The target is a bacterial MaoC family dehydratase.

Target sequence: MEGDGGGAAVGETYRRYWEDFHPGETLSYGEKRVTREEIVEFAREFDPQPFHLDDAAGAATHFGGLVASGWQSCGFAMRMLVDHVLRDSTSMGSPGVKSLRWLKPVRPGDTLHMHQTTLSTARHPHRRDIGFVNSRFEMLNQHDAVVLRMESGGMFLLRHPEAP

Starting minibinder sequence: GATKQELIDFVKLMLNLLPDDFDDVVAEQAGKDPETAQRGYDTVAEHMPDRDFAGFDYSLLTDDQLRDLVFVFPDF

Co-folded model of the target and the binder:
Amino acid sequence: MEGDGGGAAVGETYRRYWEDFHPGETLSYGEKRVTREEIVEFAREFDPQPFHLDDAAGAATHFGGLVASGWQSCGFAMRMLVDHVLRDSTSMGSPGVKSLRWLKPVRPGDTLHMHQTTLSTARHPHRRDIGFVNSRFEMLNQHDAVVLRMESGGMFLLRHPEAP
Amino acid sequence: GATKQELIDFVKLMLNLLPDDFDDVVAEQAGKDPETAQRGYDTVAEHMPDRDFAGFDYSLLTDDQLRDLVFVFPDF
């Protein structure tokens, strides 16, 4: 992955610029093992619904057991994205999330990974140093089933803002 | 100045990223320049009445129509 490559050259270059994203390309990255303890800890702080705190409470619902908060699942995806793509990139933030779907429960013992597909790119028409990348993010479990799907845009600096 | 293809790429990306927000972003930008915002709105109403932003052929728009639509989307 280009985001994982290289040490700083003289002059502190970033490792990923707008030009490094190619429509149609899929990146695969990450490995996150989900623990019971972190599910309960997140839920206590941010989403203390019974089926995120207790196995028996979860079993009484259609979930059939303890499940992670959907918001925690976003955190798992975001951390893998940061660690593998955005760290040391020229990321400047995002105009938003077009869509977010929680497609399957995330449970203790799951191992999660990411597929990121670049859907489209565009330069900013006025800021010659900025471009947009729209991507589909999919988080998959150990069975290669998609548990979370998100479409979102991001902003990055251009390596060569002077080029046509 | 931006090339026509750069204008197309940006307008297409933004309309597909923020399709349900179009009316709101037009209304916000009308506070700054109501005539340009109205032209951007009218361009979408005329050429994309079903708001199939993914299926539309943006090469059918003029440079001026594309620039009006660029104005409609907020600076980030």

All structures and effects described here come from computation, and none has been measured by experiment.

## Trial 1: Val25Leu

The binder substitution modeled here is Val25Leu, and it appears to enhance binding. Neither side chain at this helix 1 position keeps steady contact with the target, and binder Phe76 loses its packing against target Phe132, so the contacts do not explain the gain. The variant becomes the current lead.

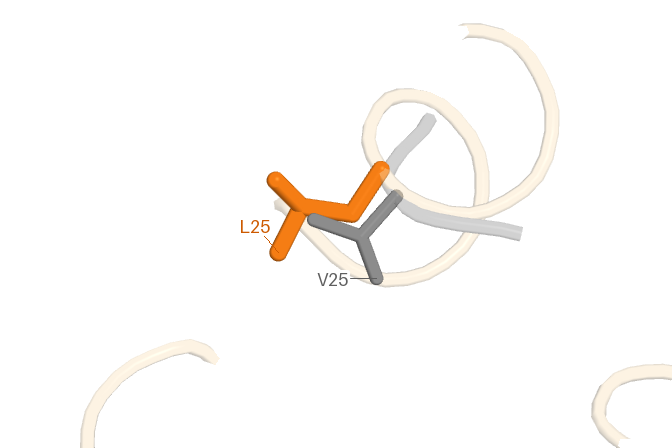
Val25Leu, with the old side chain in gray and the new one in orange; target residues, blue in these close-ups, are too distant to appear here. Only one of the repeated predictions is pictured each time, with dashes for its possible hydrogen bonds; some don't hold up in repeat predictions, and the text doesn't count them.

## Trial 2: Leu17Val

In the Leu17Val variant, the predicted interaction is weakened. Leucine reaches from helix 1 to target Pro95, Ser152 and Gly153, whereas valine touches only Asn134. Binder Leu7, Phe10 and Leu18 pick up contacts, but these apparently cannot make up for the shorter side chain. Leu17 stays.

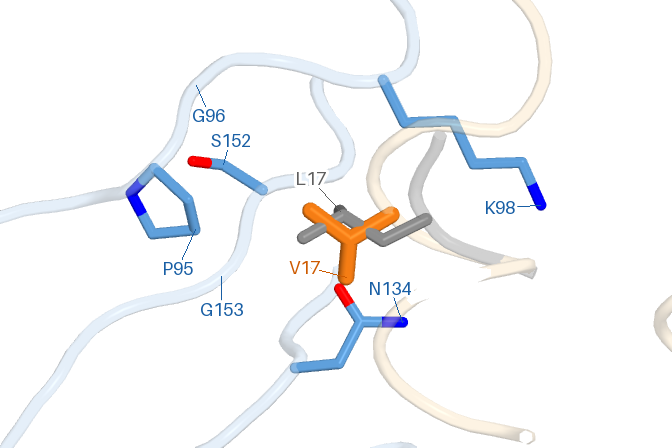
Leu17Val beside target Pro95, Ser152, Gly153 and Asn134.

## Trial 3: Asn16Lys

Under Asn16Lys, computed affinity moves downward. This helix 1 position keeps its backbone hydrogen bond to target Lys98, and the lysine adds packing against Lys98 and a salt bridge to target Glu151. The added contacts do not explain the loss, though placing one positive charge beside another may carry a cost. Asn16 stays.

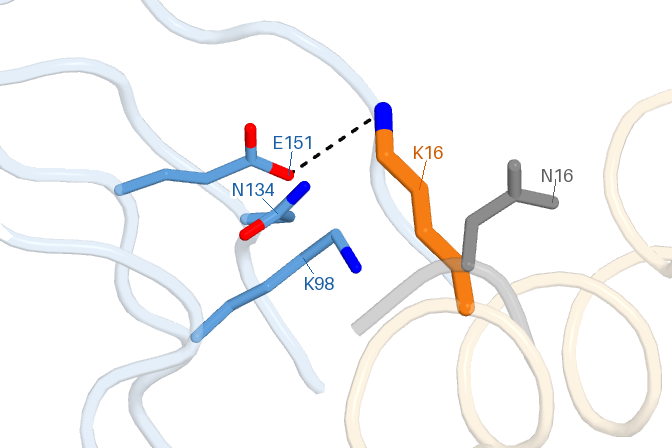
Asn16Lys with target Lys98, Asn134 and Glu151.

## Trial 4: Leu13Lys

The way I read the prediction, Leu13Lys is a large loss for binding. Leu13, on helix 1, nestles against target Thr121, Ala122, Phe132 and Asn134. With lysine, the binder cannot be placed reliably, probably because a charge is costly to bury in this site. The substitution is dropped.

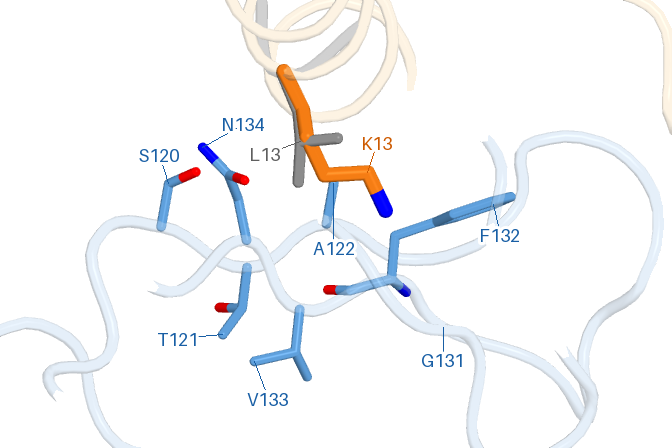
Leu13Lys laid onto the earlier design's pose, near target Thr121, Ala122, Phe132 and Asn134.

## Trial 5: Glu6Lys/Asn16Leu/Pro19Glu/Phe76Met

Relative to the current lead, Glu6Lys/Asn16Leu/Pro19Glu/Phe76Met greatly weakens the predicted association. In the lead, Glu6 forms salt bridges with target Arg123 and Arg128, Asn16 and Pro19 meet target Lys98, and the terminal Phe76 rests on target Pro95 and Met155. The variant has no dependable bound arrangement. Reversing the charge beside the arginines is a plausible cause, but no substitution is isolated, and none is kept.

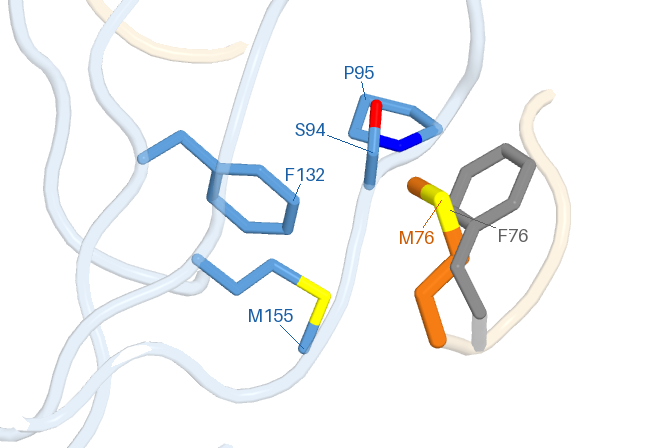
Phe76Met with target Ser94, Pro95, Phe132 and Met155.

## Trial 6: Leu13Ala

The next model carries Leu13Ala, which appears to impair binding. Alanine retains target Phe132 but loses Thr121, Ala122 and Asn134. Binder Leu7 and Phe10 gain contacts, while Pro19 loses its packing on target Lys98. The penalty is milder than with lysine, suggesting that underfilling this site costs less than putting a charge in it. Leu13 stays.

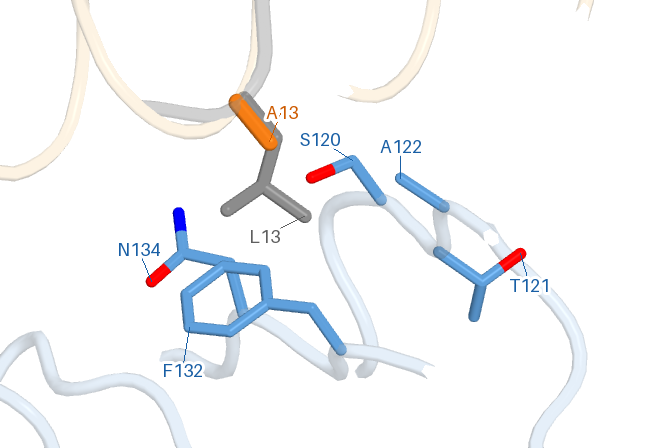
Leu13Ala among target Thr121, Ala122, Phe132 and Asn134.

## Trial 7: Phe10Glu

In the Phe10Glu variant, the modeled interaction is much weaker. The phenylalanine on helix 1 lies against the rings of target Pro125 and Phe132, and with glutamate the binder's position becomes uncertain. A carboxylate is likely a poor partner for this nonpolar surface, even with arginines nearby. Phe10 stays.

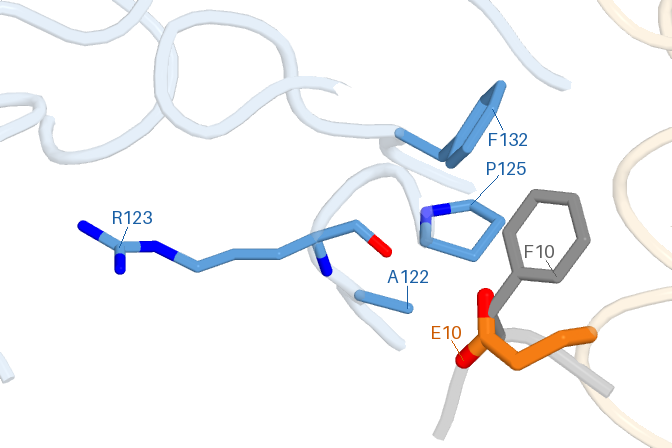
Phe10Glu with target Ala122, Arg123, Pro125 and Phe132.

## Trial 8: Ala2Arg/Leu7Ala/Phe10Trp/Met14Lys

Under Ala2Arg/Leu7Ala/Phe10Trp/Met14Lys, predicted affinity falls steeply. In the lead, Ala2 and Phe10 rest on target Pro125, Phe10 also meets Phe132, and Leu7 and Met14 graze target Pro125 and Pro95, respectively. No reliable complex emerges for the variant. New charges on this nonpolar face or crowding by tryptophan could be responsible, but the effects cannot be separated. The lead is unchanged.

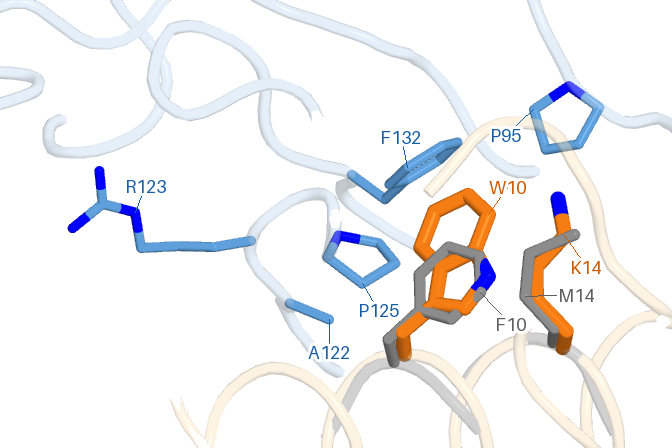
Phe10Trp and Met14Lys laid onto the earlier design's pose, near target Pro95, Pro125 and Phe132.

## Trial 9: Glu6Asp

As I see it, Glu6Asp is a non-event for predicted binding. Glutamate on helix 1 pairs with target Arg123 and Arg128, while the shorter aspartate pairs only with Arg128. Keeping a negative charge beside this basic loop seems sufficient. The lead retains Glu6.

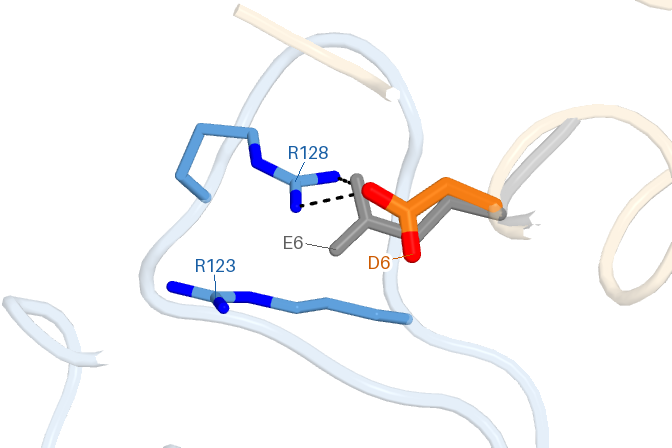
Glu6Asp with target Arg123 and Arg128.

## Trial 10: Arg67Glu

Compared with the current lead, Arg67Glu strengthens the computed association. Arginine on helix 3 has no lasting target contact, whereas glutamate hydrogen-bonds to target His126. An acidic side chain plausibly suits a loop that also carries Arg127 and Arg128.

Elsewhere, binder Leu7 gains target Pro125 and binder Phe10 gains target His124, although both contacts also appear with Leu17Val and Leu13Ala and so are unlikely to be the whole explanation. Binder Glu6, Val70 and Asp75 lose their links to target Arg123, His126 and His124, respectively. Glu67 joins Leu25 in the new lead.

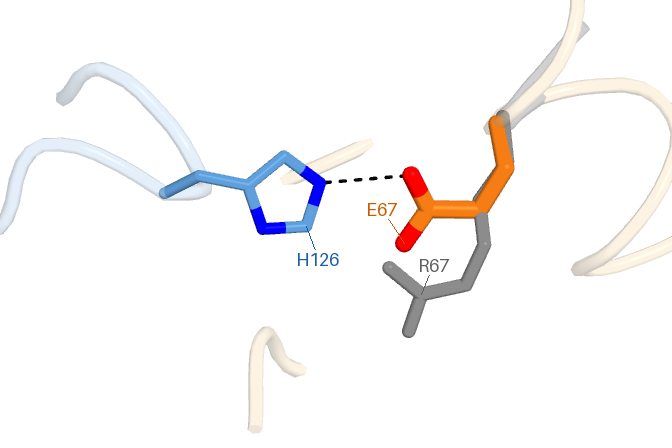
Arg67Glu with target His126.

## Trial 11: Leu13Gln

Here the modeled substitution is Leu13Gln, and it appears to impair binding severely. Glutamine keeps leucine's packing partners and adds hydrogen bonds to target Ser120 and Asn134 and to the backbone of Thr121, Ala122 and Phe132. The contacts alone would not suggest a loss, but those bonds may fail to repay the cost of stripping water from the amide. Taken with lysine and alanine, this points to a site that prefers nonpolar bulk. Leu13 stays.

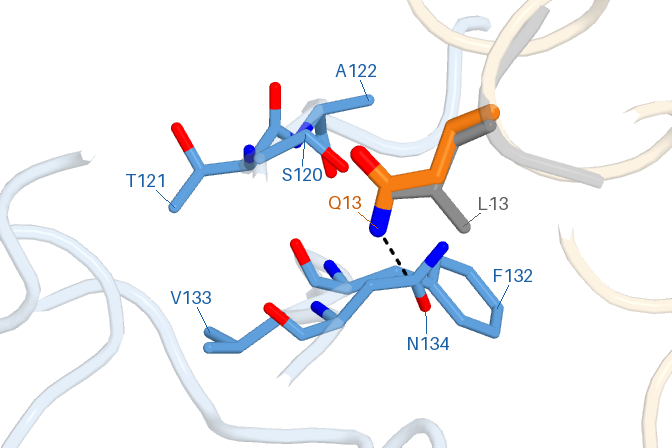
Leu13Gln among target Ser120, Thr121, Ala122, Phe132 and Asn134.

## Trial 12: Pro74Glu

In the Pro74Glu variant, the predicted interaction is essentially preserved. Proline in the binder's C-terminal loop makes no steady contact, and glutamate gains a backbone hydrogen bond to target His124. Meanwhile binder Phe76 leaves target Met155, so gain and loss may offset each other. The lead is unchanged.

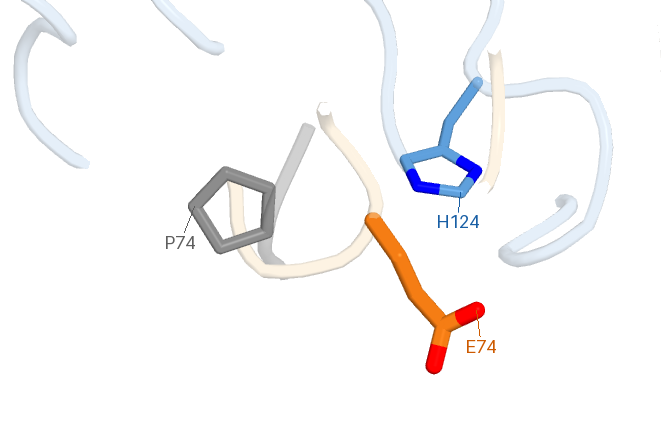
Pro74Glu with target His124, the old binder laid onto the new pose.

## Trial 13: Gln65Glu

Under Gln65Glu, computed affinity hardly moves. Neither residue at this helix 3 position engages the target. Set beside Arg67Glu, this suggests that the placement of an added negative charge matters. Gln65 stays.

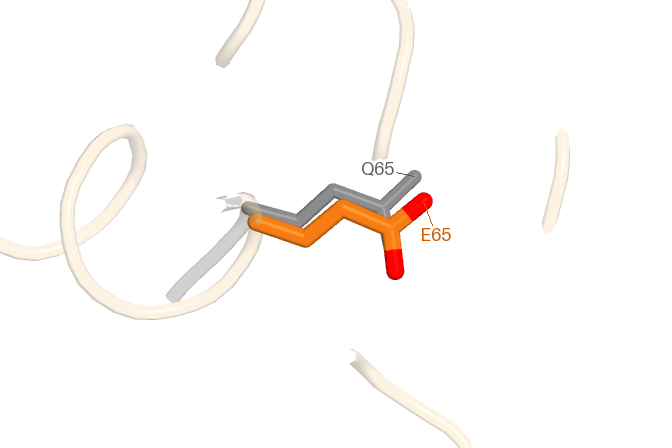
Gln65Glu, with no target residue near enough to be drawn.

## Trial 14: Lys4Arg/Pro19Gly/Tyr41Lys/Pro74Glu

I read Lys4Arg/Pro19Gly/Tyr41Lys/Pro74Glu as a gain for predicted binding. Positions 4 on helix 1 and 41 on helix 2 have no steady target contact before or after. Gly19 gives up proline's faint touch on target Lys98, and Glu74 only brushes target His124. Binder Glu6 recovers its salt bridge to target Arg123, while binder Phe76 loses target Met155.

Pro74Glu alone made no clear difference, and the other substitutions are not isolated, so the gain belongs to the set and the contacts do little to explain it. All four enter the current lead.

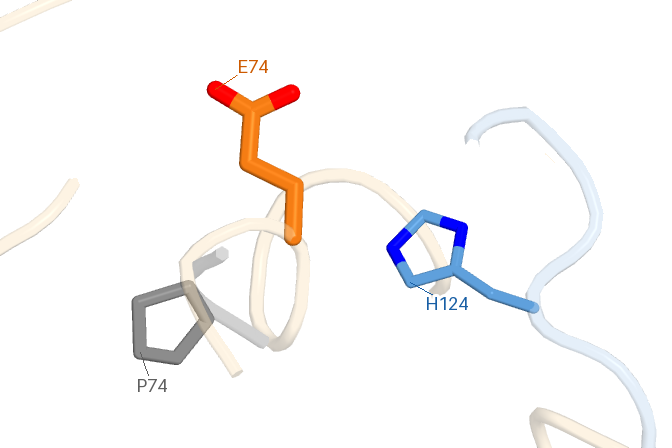
Pro74Glu with target His124, the old binder laid onto the new pose.

## Trial 15: Leu17Pro

Against the current lead, Leu17Pro sharply weakens the modeled association. Proline loses target Pro95, Ser152 and Gly153 and lies against Lys98 instead. Like valine, it seems to lack leucine's reach, and having no backbone NH, it may also distort helix 1. Leu17 stays.

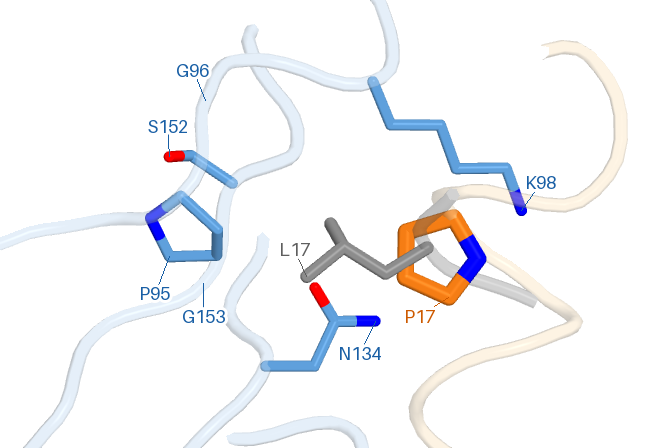
Leu17Pro beside target Pro95, Lys98, Ser152 and Gly153.

## Trial 16: Met48Ile

This model carries Met48Ile, which appears to leave binding about the same. Both side chains sit in a binder loop without steady target contact. Binder Leu13 picks up target Ser120, with no evident benefit. Met48 stays.

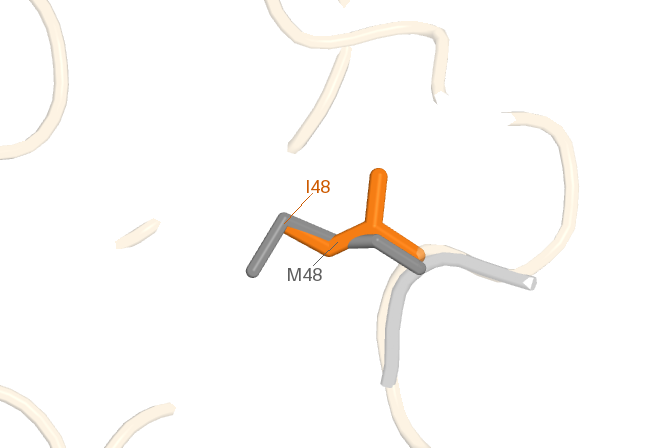
Met48Ile, with no target residue close enough to appear.

## Trial 17: Glu6Asn/Phe10Ile/Glu74Met/Phe76Trp

In the Glu6Asn/Phe10Ile/Glu74Met/Phe76Trp variant, the predicted interaction is greatly weakened. Neutral Asn6 gives up the salt bridges to target Arg123 and Arg128. Ile10 keeps target Pro125 and Phe132 but trades His124 for Ala122, and Met74 settles against target Pro125 and His126. Trp76 keeps target Pro95 but loses Phe132 and a backbone hydrogen bond to Arg127.

Binder Ala2 and Leu7 also leave target Pro125, and binder Glu67 loses its bond to His126. The hold on the target's basic loop seems to loosen broadly, though no single substitution can be blamed. None is kept.

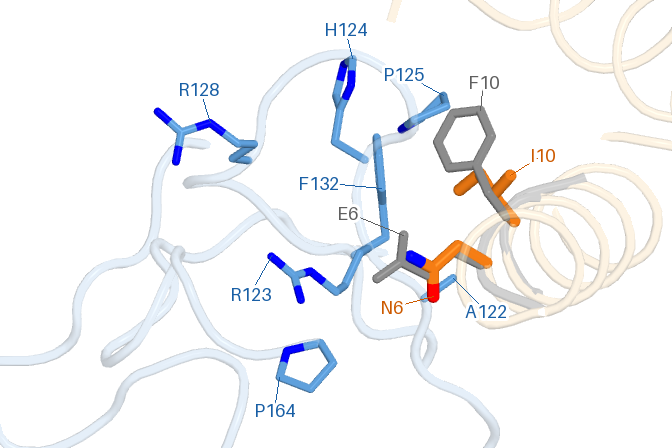
Phe10Ile and Glu6Asn near target Arg123, His124, Pro125, Arg128 and Phe132.

## Trial 18: Leu60Lys

Under Leu60Lys, modeled affinity stays about level. This binder loop position has no steady target contact with either residue, which probably explains why a charge is tolerated. Leu60 stays.

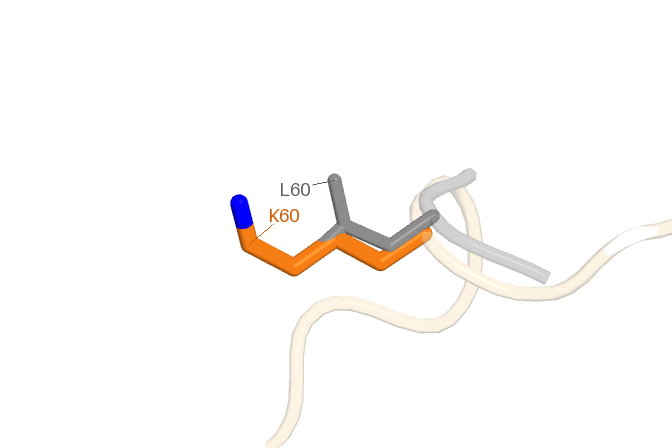
Leu60Lys, with no target residue within drawing range.

## Trial 19: Phe76Leu

To my eye, Phe76Leu makes little difference to predicted binding. The terminal phenylalanine lies on target Pro95 and Phe132 and makes a backbone hydrogen bond to Arg127, while leucine only skims Pro95 and Met155. These tail contacts apparently contribute little. Phe76 stays.

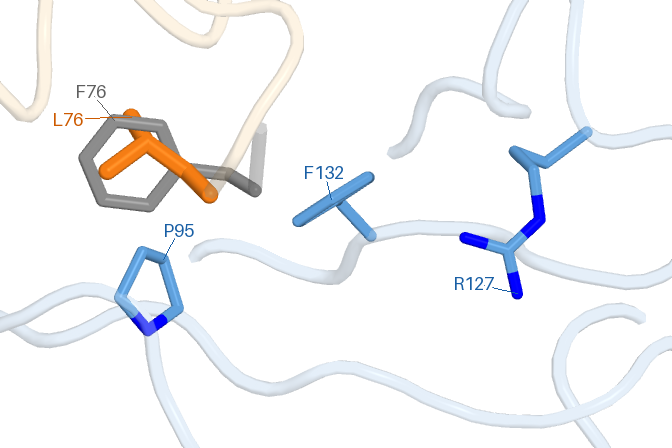
Phe76Leu with target Pro95, Arg127 and Phe132.

## What the predictions favor

The best design is the lead from trial 14, carrying Lys4Arg/Pro19Gly/Val25Leu/Tyr41Lys/Arg67Glu/Pro74Glu. It is predicted to bind far better than the starting design, and its interface is modeled with confidence.

Final sequence: GATRQELIDFVKLMLNLLGDDFDDLVAEQAGKDPETAQRGKDTVAEHMPDRDFAGFDYSLLTDDQLEDLVFVFEDF

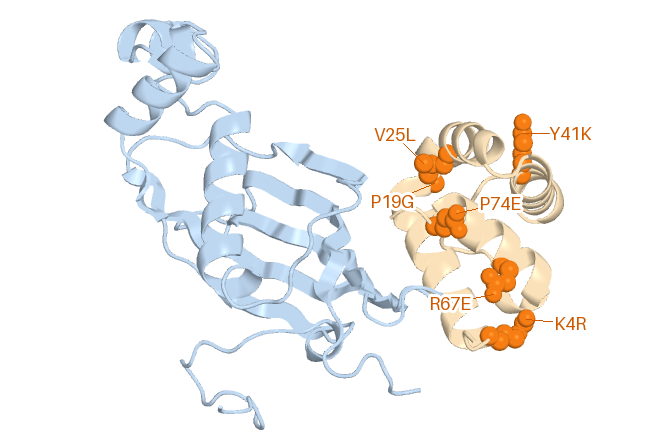
The whole final complex, with the target in pale blue, the binder in pale orange and the side chains that differ from the start as orange spheres.

The predictions favor a nonpolar face on binder helix 1, built around positions 10, 13 and 17. Phenylalanine at 10 covers target His124, Pro125 and Phe132. Leucine at 13 fills the site formed by target Thr121, Ala122, Phe132 and Asn134, and leucine at 17 reaches target Pro95, Ser152 and Gly153. Binder Ala2, Leu7, Met14, Leu18 and Val70 extend this packing.

Beside that face, the models favor acidic residues directed at the target's basic loop: glutamate or aspartate at binder position 6 for the arginines, and glutamate at 67 for His126. Asparagine is preferred to lysine at 16. Binder positions 48, 60, 65 and 76 tolerate their single substitutions, and some gains come from changes with little or no target contact.

The changes to avoid, by these predictions, are a charge at 10 or 13, a polar or undersized side chain at 13, and valine or proline at 17. Removing the acid at 6 is also suspect, though it is tested only in combination. Extra hydrogen bonds or salt bridges do not by themselves improve predicted binding, least of all when they come at the expense of a well-fitted nonpolar side chain.